Biochemist: Which surface does this nanobody cover on its target, an HTH arsR-type domain-containing protein?

The target sequence is MQDAADDASELLKALANRHRLLILCQLIDGERSVGQLAEFLGIRDSTVSQHLALLRRDRIIAGRRDGQTIWYRIESEPARNVIAALYGSFCAV

The starting nanobody is QLQLVESGGGLVQAGGSMRLSCAASRNIANYLVGWHRQAPGKQRELVAKIIYKVPFYADSVKGRFTISRDNTKNTVYLQMNSLKVEDTAVYYCAAGSAGSDKIYWGQGTQVTVSS

Modelled complex:
């Protein structure tokens, strides 16, 4: 029983960062490169890459290599569902 | 620029059904897309919004309206069932993405529910 709570807690820790939240919102349904994410967020490629490494380590995202470009997508469906709920609850439309 | 075009509005009898469409000029899979409505003399109000597979509804329409999306057609739908006269309004499609304060709006489509 503790395993499920531990897994959920680790997911929430990985999401508890402004940049990682925004990155995951941009990946909610589709793939993006480091450059695309950096352009969307107005931050450096290196900053995005550091956050992607954390998200990949935690298996929240996966990368697909296509030549010199890695295309990232959300791999964890629990993470996607949490991000969608936050996105819809806090963002205006 | 993203353009949104609503369609499907018109006149319908109370208790009837209607489906609105919001067609986007490009891919909106990563957008939070919503429907708002504005009756004459009233403030514009949120009806429903959707991101990924997660919908959100105003209390006044829960159980009667269903929002859905078809990303292959860059289109979001609002299925309106059990329509009431108070659902009469101009319905607007809106879209926005996280990390931006830009919200794109359609021109609106009139829905009129007659008793």
């Amino acid at each position: 029983m503790q395993d499920a709570a531990d897994d959920a807690s680790e997911l929430l820790k990985a999401l508890a960062n402004r940049h990682r939240l925004l990155i995951l919102c941009q990946l909610i349904d589709g793939e993006r490169s480091v450059g695309q994410l950096a352009e969307f967020l107005g931050i450096r490629d290196s900053t995005v890459s550091q956050h992607l490494a954390l998200l990949r380590r935690d298996r929240i995202i996966a990368g697909r290599r296509d030549g010199q470009t890695i295309w990232y997508r959300i791999e964890s469906e629990p993470a996607r569902n949490v991000i969608a709920a936050l996105y819809g609850s806090f963002c205006a439309v | 620029q993203l353009q949104l075009v609503e369609s499907g509005g018109g006149l319908v009898q109370a208790g009837g059904s209607m489906r609105l469409s919001c067609a986007a000029s490009r891919n909106i899979a990563n957008y939070l897309v919503g429907w708002h409505r504005q009756a004459p003399g009233k403030q514009r109000e949120l009806v429903a919004k959707i991101i990924y597979k997660v919908p959100f509804y105003a209390d006044s329409v829960k159980g009667r309206f269903t929002i859905s999306r078809d990303n292959t057609k860059n289109t979001v739908y609002l299925q309106m069932n059990s329509l009431k006269v108070e659902d009469t309004a101009v319905y607007y499609c809106a879209a926005g993405s996280a990390g931006s304060d830009k919200i794109y709006w359609g021109q609106g489509t009139q829905v009129t529910v007659s008793s």

Structural biologist: It covers a mostly helical patch, with target Cys25, Ile28, Ala84 and Tyr87 bordered by polar Gln26, Asp29, Glu77 and Arg80, and reaches the tail ending at Val93. All the structures and binding effects we discuss are computed, not measured. Nanobody numbering simply follows the chain.

Biochemist: Would arginine in place of Tyr52, in CDR2, hurt how the nanobody sticks?

Structural biologist: Yes, it's predicted to hurt badly. Tyr52 lies against target Ile28, Asp29, Glu77 and Arg80, hydrogen-bonding to the last two. The mutant has no reliable bound structure, but losing the ring and putting a positive charge near Arg80 could both contribute. The starting design stays the incumbent, our best so far.

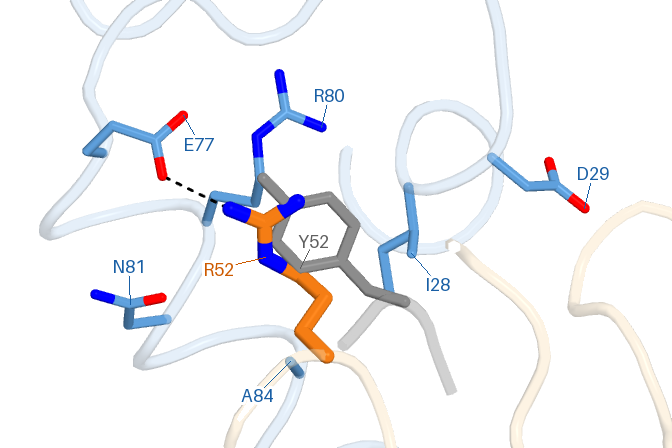
Arginine (orange) in place of Tyr52 (gray), with target residues including Glu77 and Arg80 in blue. In every panel, a dashed line is a polar contact in that particular model; the discussion ignores those that don't recur across predictions.

Biochemist: How do threonines in place of Asn30 in CDR1 and Ser97 in CDR3 alter recognition?

Structural biologist: Predicted recognition improves, and this mutant becomes the incumbent. Position 30 trades hydrogen bonds to the backbone of target Gln26 and Asp29 for one to target Arg32. Where Ser97 only grazes target Gln26 and Tyr87, Thr97 hydrogen-bonds to both. Nanobody Lys49 gains a bond to target Val93's backbone, while nanobody Ala98 loses its bond to Gln26. Neither substitution can take sole credit.

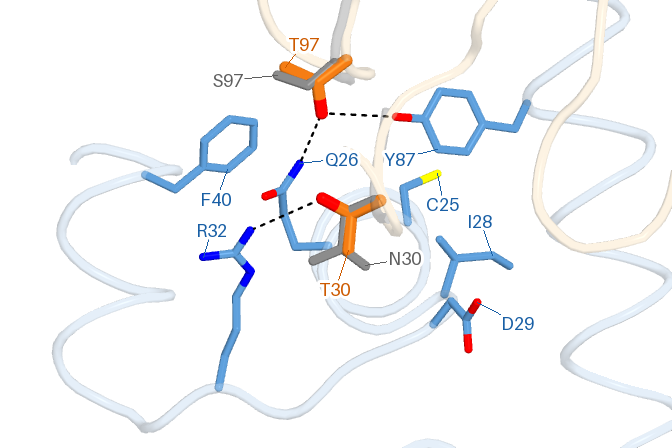
Threonines in place of Asn30 and Ser97, with target Gln26, Arg32 and Tyr87.

Biochemist: Does glycine in place of the new Thr97 impair binding?

Structural biologist: Yes, modelled binding is impaired. Glycine's backbone bonds to target Tyr87, and nanobody Ala98 regains target Gln26, but these apparently don't make up for threonine's side-chain hydrogen bonds. Glycine may also loosen the loop.

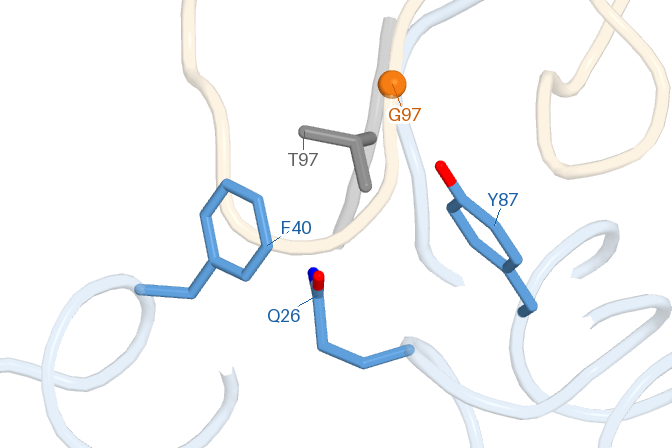
Glycine in place of Thr97, with target Gln26 and Tyr87.

Biochemist: Would methionine in place of Tyr31 in CDR1, with leucine in place of Ala94 in CDR3, leave binding unaffected?

Structural biologist: No, binding is expected to drop. Leucine settles against target Val93, which alanine hardly reaches, but methionine loses tyrosine's faint contact with target Tyr87. Nanobody Thr30 also lets go of target Ile28 and Tyr87, so disturbing CDR1 may outweigh the added packing.

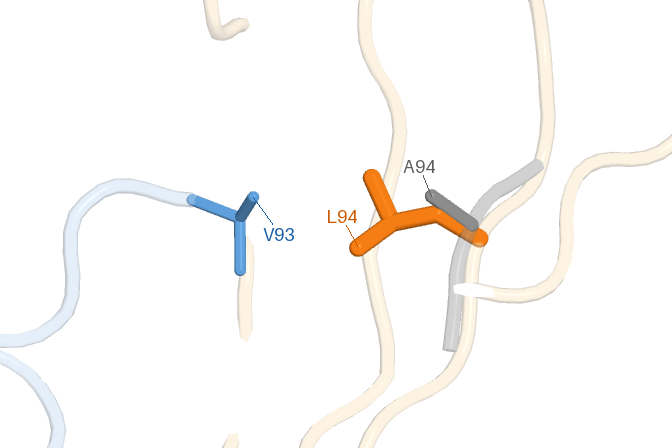
Leucine in place of Ala94 beside target Val93, with the old nanobody overlaid on the new pose.

Biochemist: Do leucine in place of Ile51, in CDR2, and alanine in place of Thr97 undermine what the incumbent does well?

Structural biologist: Yes, severely, and the prediction offers no dependable complex. Ile51 nestles against target Ile28, Ala84 and Tyr87, and alanine lacks Thr97's hydrogen-bonding hydroxyl. Either change could be responsible.

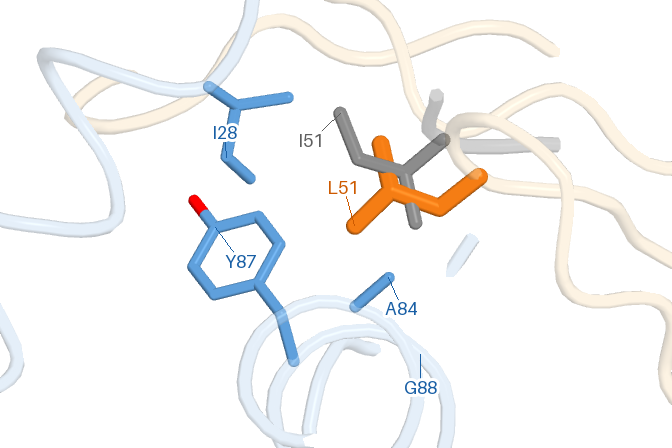
Leucine in place of Ile51, with target Ile28, Ala84 and Tyr87.

Biochemist: Would leucine in place of Ile51 hurt on its own?

Structural biologist: Yes, it should hurt greatly, again leaving the binding mode unresolved even with Thr97 present. Leucine is about as large and greasy as isoleucine but branches farther from the backbone, which suggests that shape matters on this hydrophobic patch.

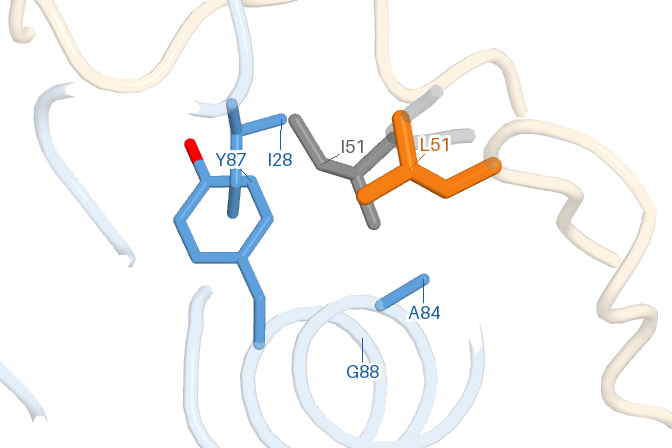
Leucine in place of Ile51, near target Ile28, Ala84, Tyr87 and Gly88.

Biochemist: How does glutamine in place of Gly99, in CDR3, alter recognition?

Structural biologist: Computed recognition worsens. Glycine just brushes target Leu22 and Phe40, whereas glutamine rests on Phe40 and hydrogen-bonds to its backbone. However, nanobody Thr97 loses its bonds to target Gln26 and Tyr87, probably a poor exchange.

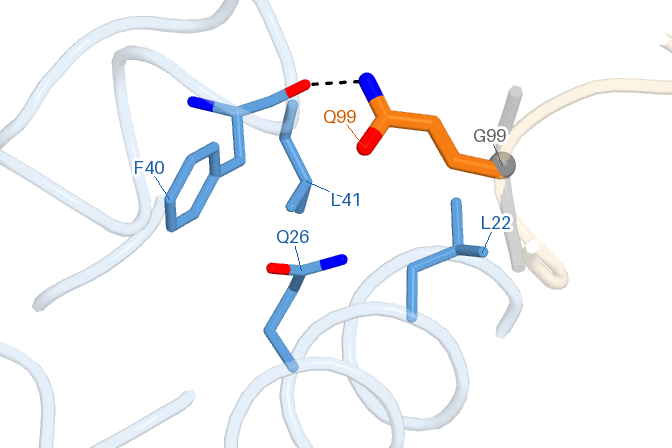
Glutamine in place of Gly99, with target Leu22, Gln26 and Phe40.

Biochemist: Does phenylalanine in place of Ile51 impair binding?

Structural biologist: Yes, predicted binding is impaired. The ring keeps isoleucine's partners and adds target Cys25, but nanobody Thr30 loses its backbone bond to target Tyr87, and nanobody Leu32 leaves target Gly88. The extra bulk may displace CDR1.

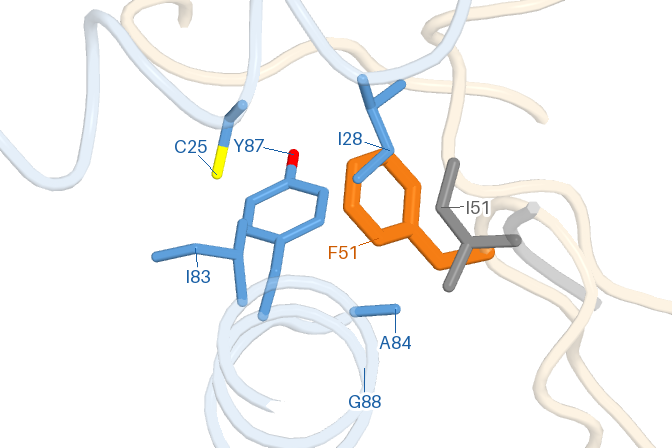
Phenylalanine in place of Ile51, with target Cys25, Ile28, Ala84 and Tyr87.

Biochemist: Is it true that asparagine in place of Phe56, in CDR2, would leave binding unaffected?

Structural biologist: No, computed binding drops. Phe56 covers target Ala85 and Gly88, small residues that let a ring lie close to the helix. Asparagine makes no lasting contact, presumably being too short and polar.

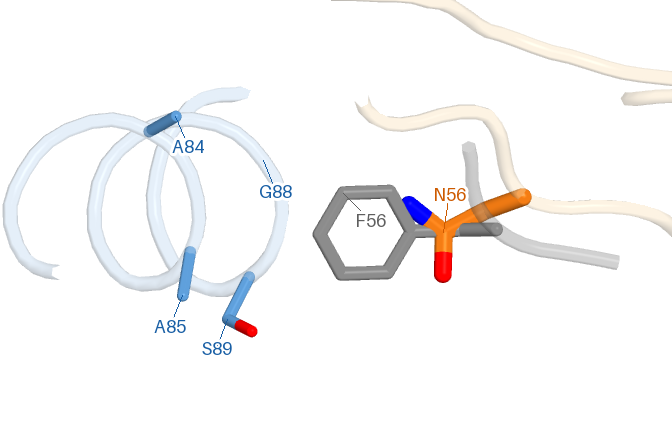
Asparagine in place of Phe56, with target Ala85 and Gly88.

Biochemist: Do asparagine in place of Thr30 and lysine in place of Tyr52 undermine the incumbent?

Structural biologist: Yes, they're predicted to undermine it badly, with no trustworthy docking. The mutant gives up both the threonine that bonds to target Arg32 and the tyrosine that bonds to target Glu77 and Arg80. The arginine result makes me suspect lysine, though this pair doesn't isolate it.

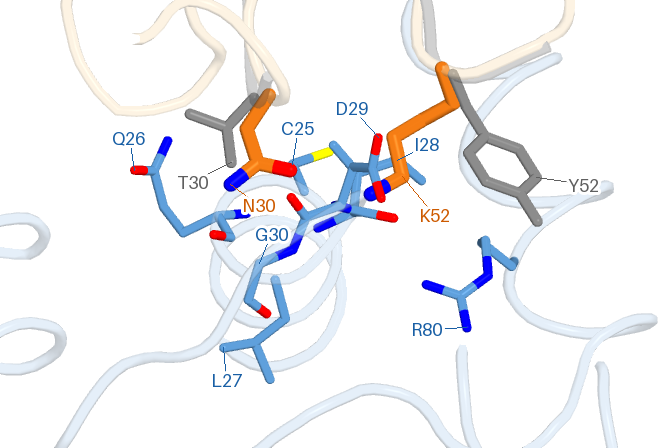
Asparagine in place of Thr30 and lysine in place of Tyr52, overlaid on the earlier pose, with target Ile28, Asp29 and Arg80.

Biochemist: Would valine in place of Tyr52 hurt?

Structural biologist: Yes, it's expected to hurt a great deal, and no convincing complex emerges. Valine is neutral, so added charge can't be the only way to spoil this position. Tyrosine's reach, ring and hydroxyl seem to suit the target's charged edge.

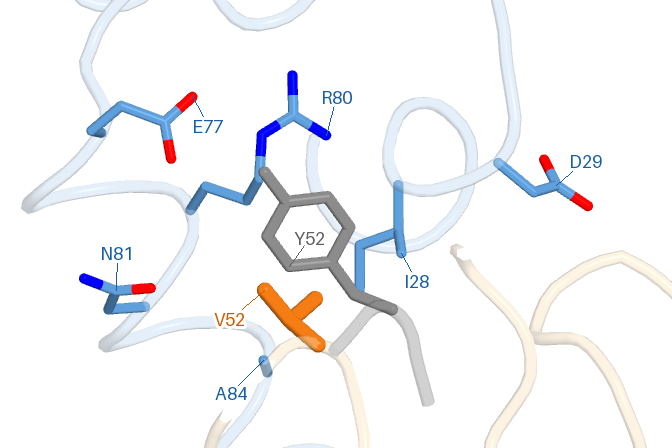
Valine in place of Tyr52, with target Asp29, Glu77 and Arg80.

Biochemist: How does tyrosine in place of Leu32, in CDR1, alter recognition?

Structural biologist: Predicted recognition worsens sharply, and the nanobody can't be placed with confidence. Leu32 fits among target Tyr87, Gly88, Cys91 and Val93, where the helix meets the tail. Tyrosine may not fit that niche.

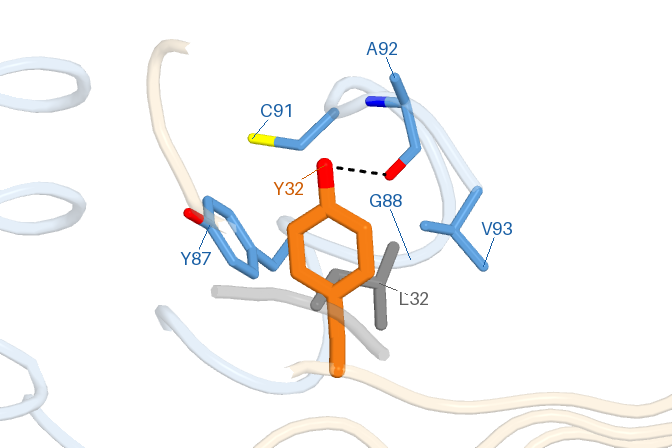
Tyrosine in place of Leu32, with target Tyr87, Gly88, Cys91 and Val93.

Biochemist: Does phenylalanine in place of Leu32 impair binding?

Structural biologist: Yes, modelled binding is heavily impaired, again without a credible arrangement. Dropping tyrosine's hydroxyl rescues nothing, so the rigid, bulky ring is the likelier problem in leucine's niche.

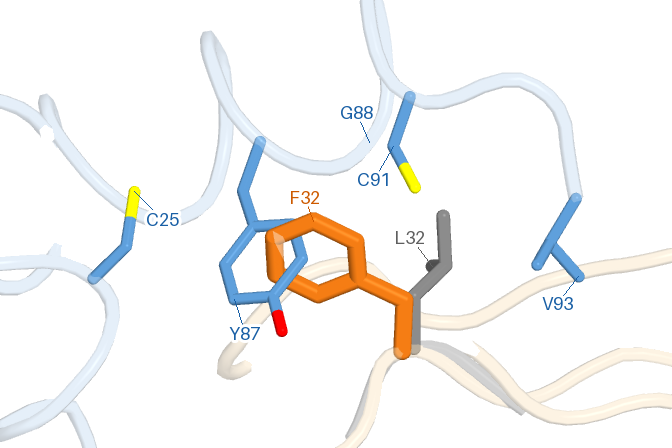
Phenylalanine in place of Leu32, overlaid on the earlier pose, with target Tyr87, Cys91 and Val93.

Biochemist: Would glycine in place of Ala29, in CDR1, and serine in place of Gly99 leave binding unaffected?

Structural biologist: No, predicted binding falls steeply. Position 29 loses its packing against target Asp29, although the new serine hydrogen-bonds to that aspartate. Nanobody Thr30, Leu32 and Lys49 lose contacts with target Tyr87, Cys91 and Val93, respectively. New packing appears elsewhere, suggesting a shifted fit that I can't pin on either substitution.

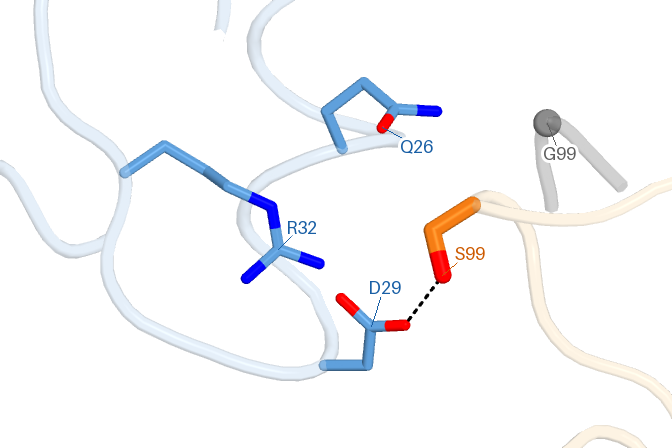
Serine in place of Gly99, with target Gln26, Asp29 and Arg32 and the old nanobody overlaid on the new pose.

Biochemist: Do asparagine in place of Ala29 and glycine in place of Tyr52 undermine the incumbent?

Structural biologist: Yes, the computed loss is large, and the bound geometry is uncertain. Both original residues touch target Asp29, and glycine has no side chain to reach target Glu77 or Arg80. That fits the other Tyr52 replacements, though asparagine may contribute.

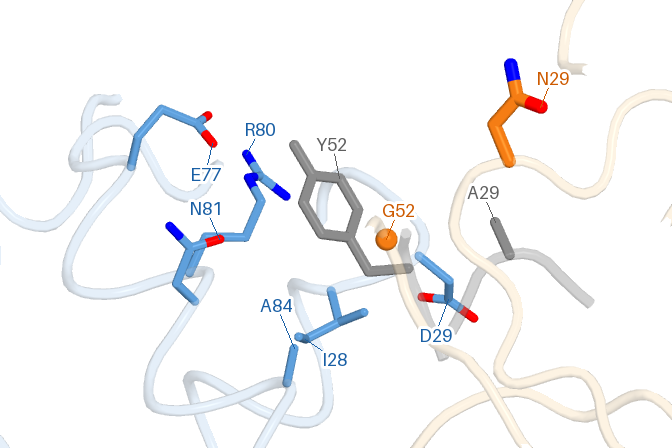
Asparagine in place of Ala29 and glycine in place of Tyr52, with target Asp29, Glu77 and Arg80.

Biochemist: Would alanine in place of Leu32 and valine in place of Thr97 hurt?

Structural biologist: Yes, they're predicted to hurt severely, leaving no reliable structure to inspect. Alanine probably underfills the niche by the target's tail, while valine mimics threonine's shape without its hydroxyl. Their effects can't be separated.

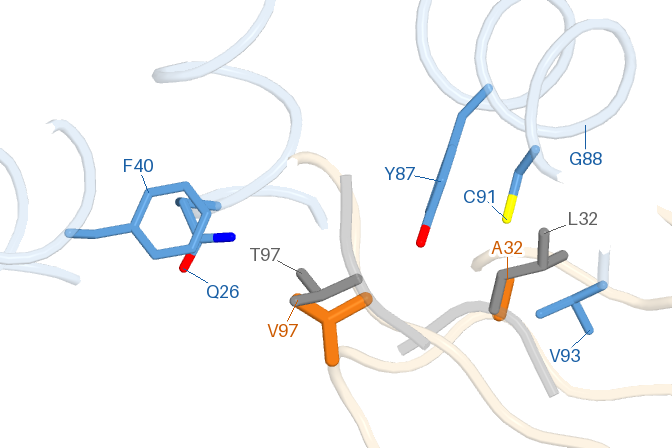
Alanine in place of Leu32 and valine in place of Thr97, with target Gln26, Tyr87 and Cys91.

Biochemist: How does phenylalanine in place of Ala98, in CDR3, alter recognition?

Structural biologist: Modelled recognition improves, making this mutant the incumbent. Alanine touches target Cys25 and Tyr87, and the ring extends that contact to target Leu86 and Cys91. Covering more hydrophobic surface seems to outweigh losing this position's backbone bond to Tyr87 and some CDR1 packing.

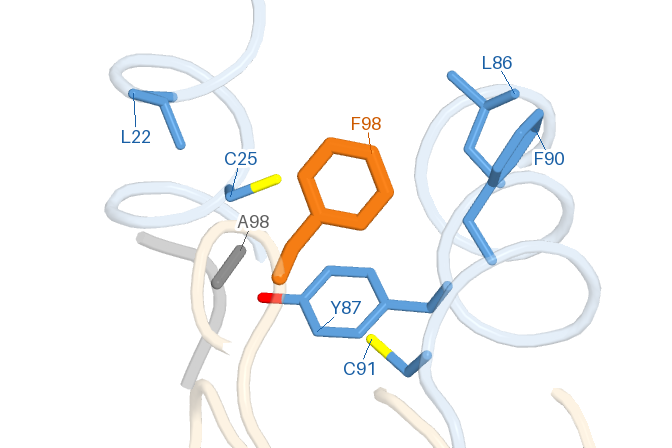
Phenylalanine in place of Ala98, with target Cys25, Leu86, Tyr87 and Cys91.

Biochemist: With Phe98 in the nanobody, does phenylalanine in place of Ile51 impair binding?

Structural biologist: Yes, predicted binding is greatly impaired. The ring again adds target Cys25, but nanobody Thr30 loses its bond to target Tyr87, and Phe98 loses target Leu86. Both rings touch Cys25, so they may compete for room.

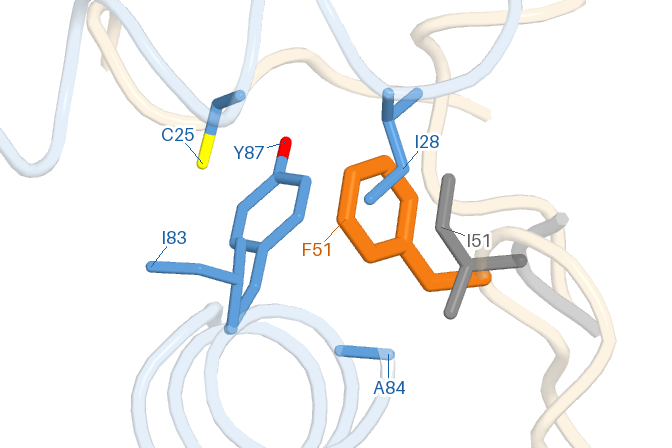
Phenylalanine in place of Ile51, near target Cys25, Ile28 and Tyr87.

Biochemist: Would leucine in place of Ile51 leave this incumbent's binding unaffected?

Structural biologist: No, binding is expected to drop sharply. Leucine still meets target Ile28, Ala84 and Tyr87, so its own contacts don't explain the loss. Nanobody Thr30, Tyr52 and Phe98 lose contacts with target Tyr87, Asp29 and Leu86, respectively, hinting that altered branching unsettles the neighbours despite gains elsewhere.

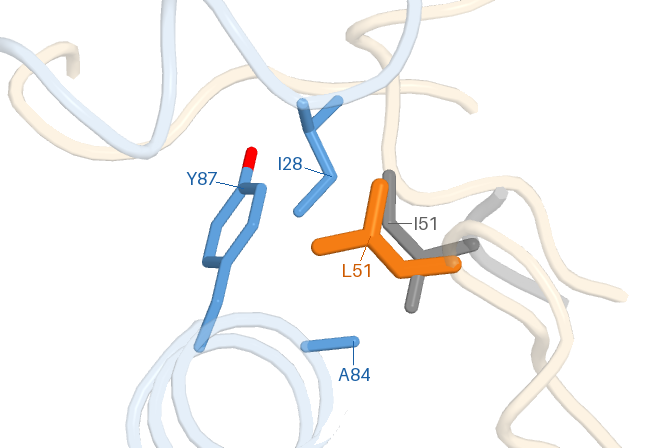
Leucine in place of Ile51, beside target Ile28, Ala84 and Tyr87.

Biochemist: Which design comes out best overall?

Structural biologist: The one with threonines in place of Asn30 and Ser97 and phenylalanine in place of Ala98. It's predicted to bind far better than the start, with moderate confidence in its interface.

Its sequence is QLQLVESGGGLVQAGGSMRLSCAASRNIATYLVGWHRQAPGKQRELVAKIIYKVPFYADSVKGRFTISRDNTKNTVYLQMNSLKVEDTAVYYCAAGTFGSDKIYWGQGTQVTVSS

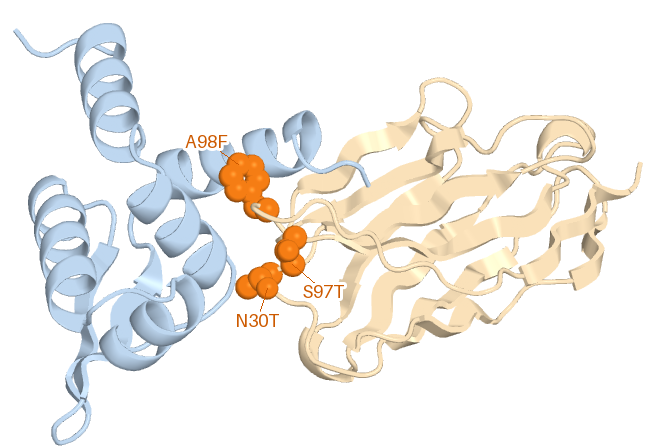
The whole final complex, with the target pale blue, the nanobody pale orange and side chains that differ from the start as orange spheres.

Biochemist: So what does this target want from a binder?

Structural biologist: The predictions favor closely fitted hydrophobic side chains around target Tyr87: leucine at nanobody position 32, isoleucine at 51 and phenylalanine at 98. They also favor tyrosine at 52, bonding to target Arg80, and phenylalanine at 56, over target Gly88. Threonines at 30 and 97 help as a pair, although Thr97's hydrogen bonds aren't evident in the final model.

They argue against rings at 32 or 51, leucine at 51, replacing Tyr52, a small polar residue at 56, glycine at 97 and glutamine at 99. An added contact alone is a poor guide, since several mutants gain one while losing established contacts with target Tyr87, and fare worse.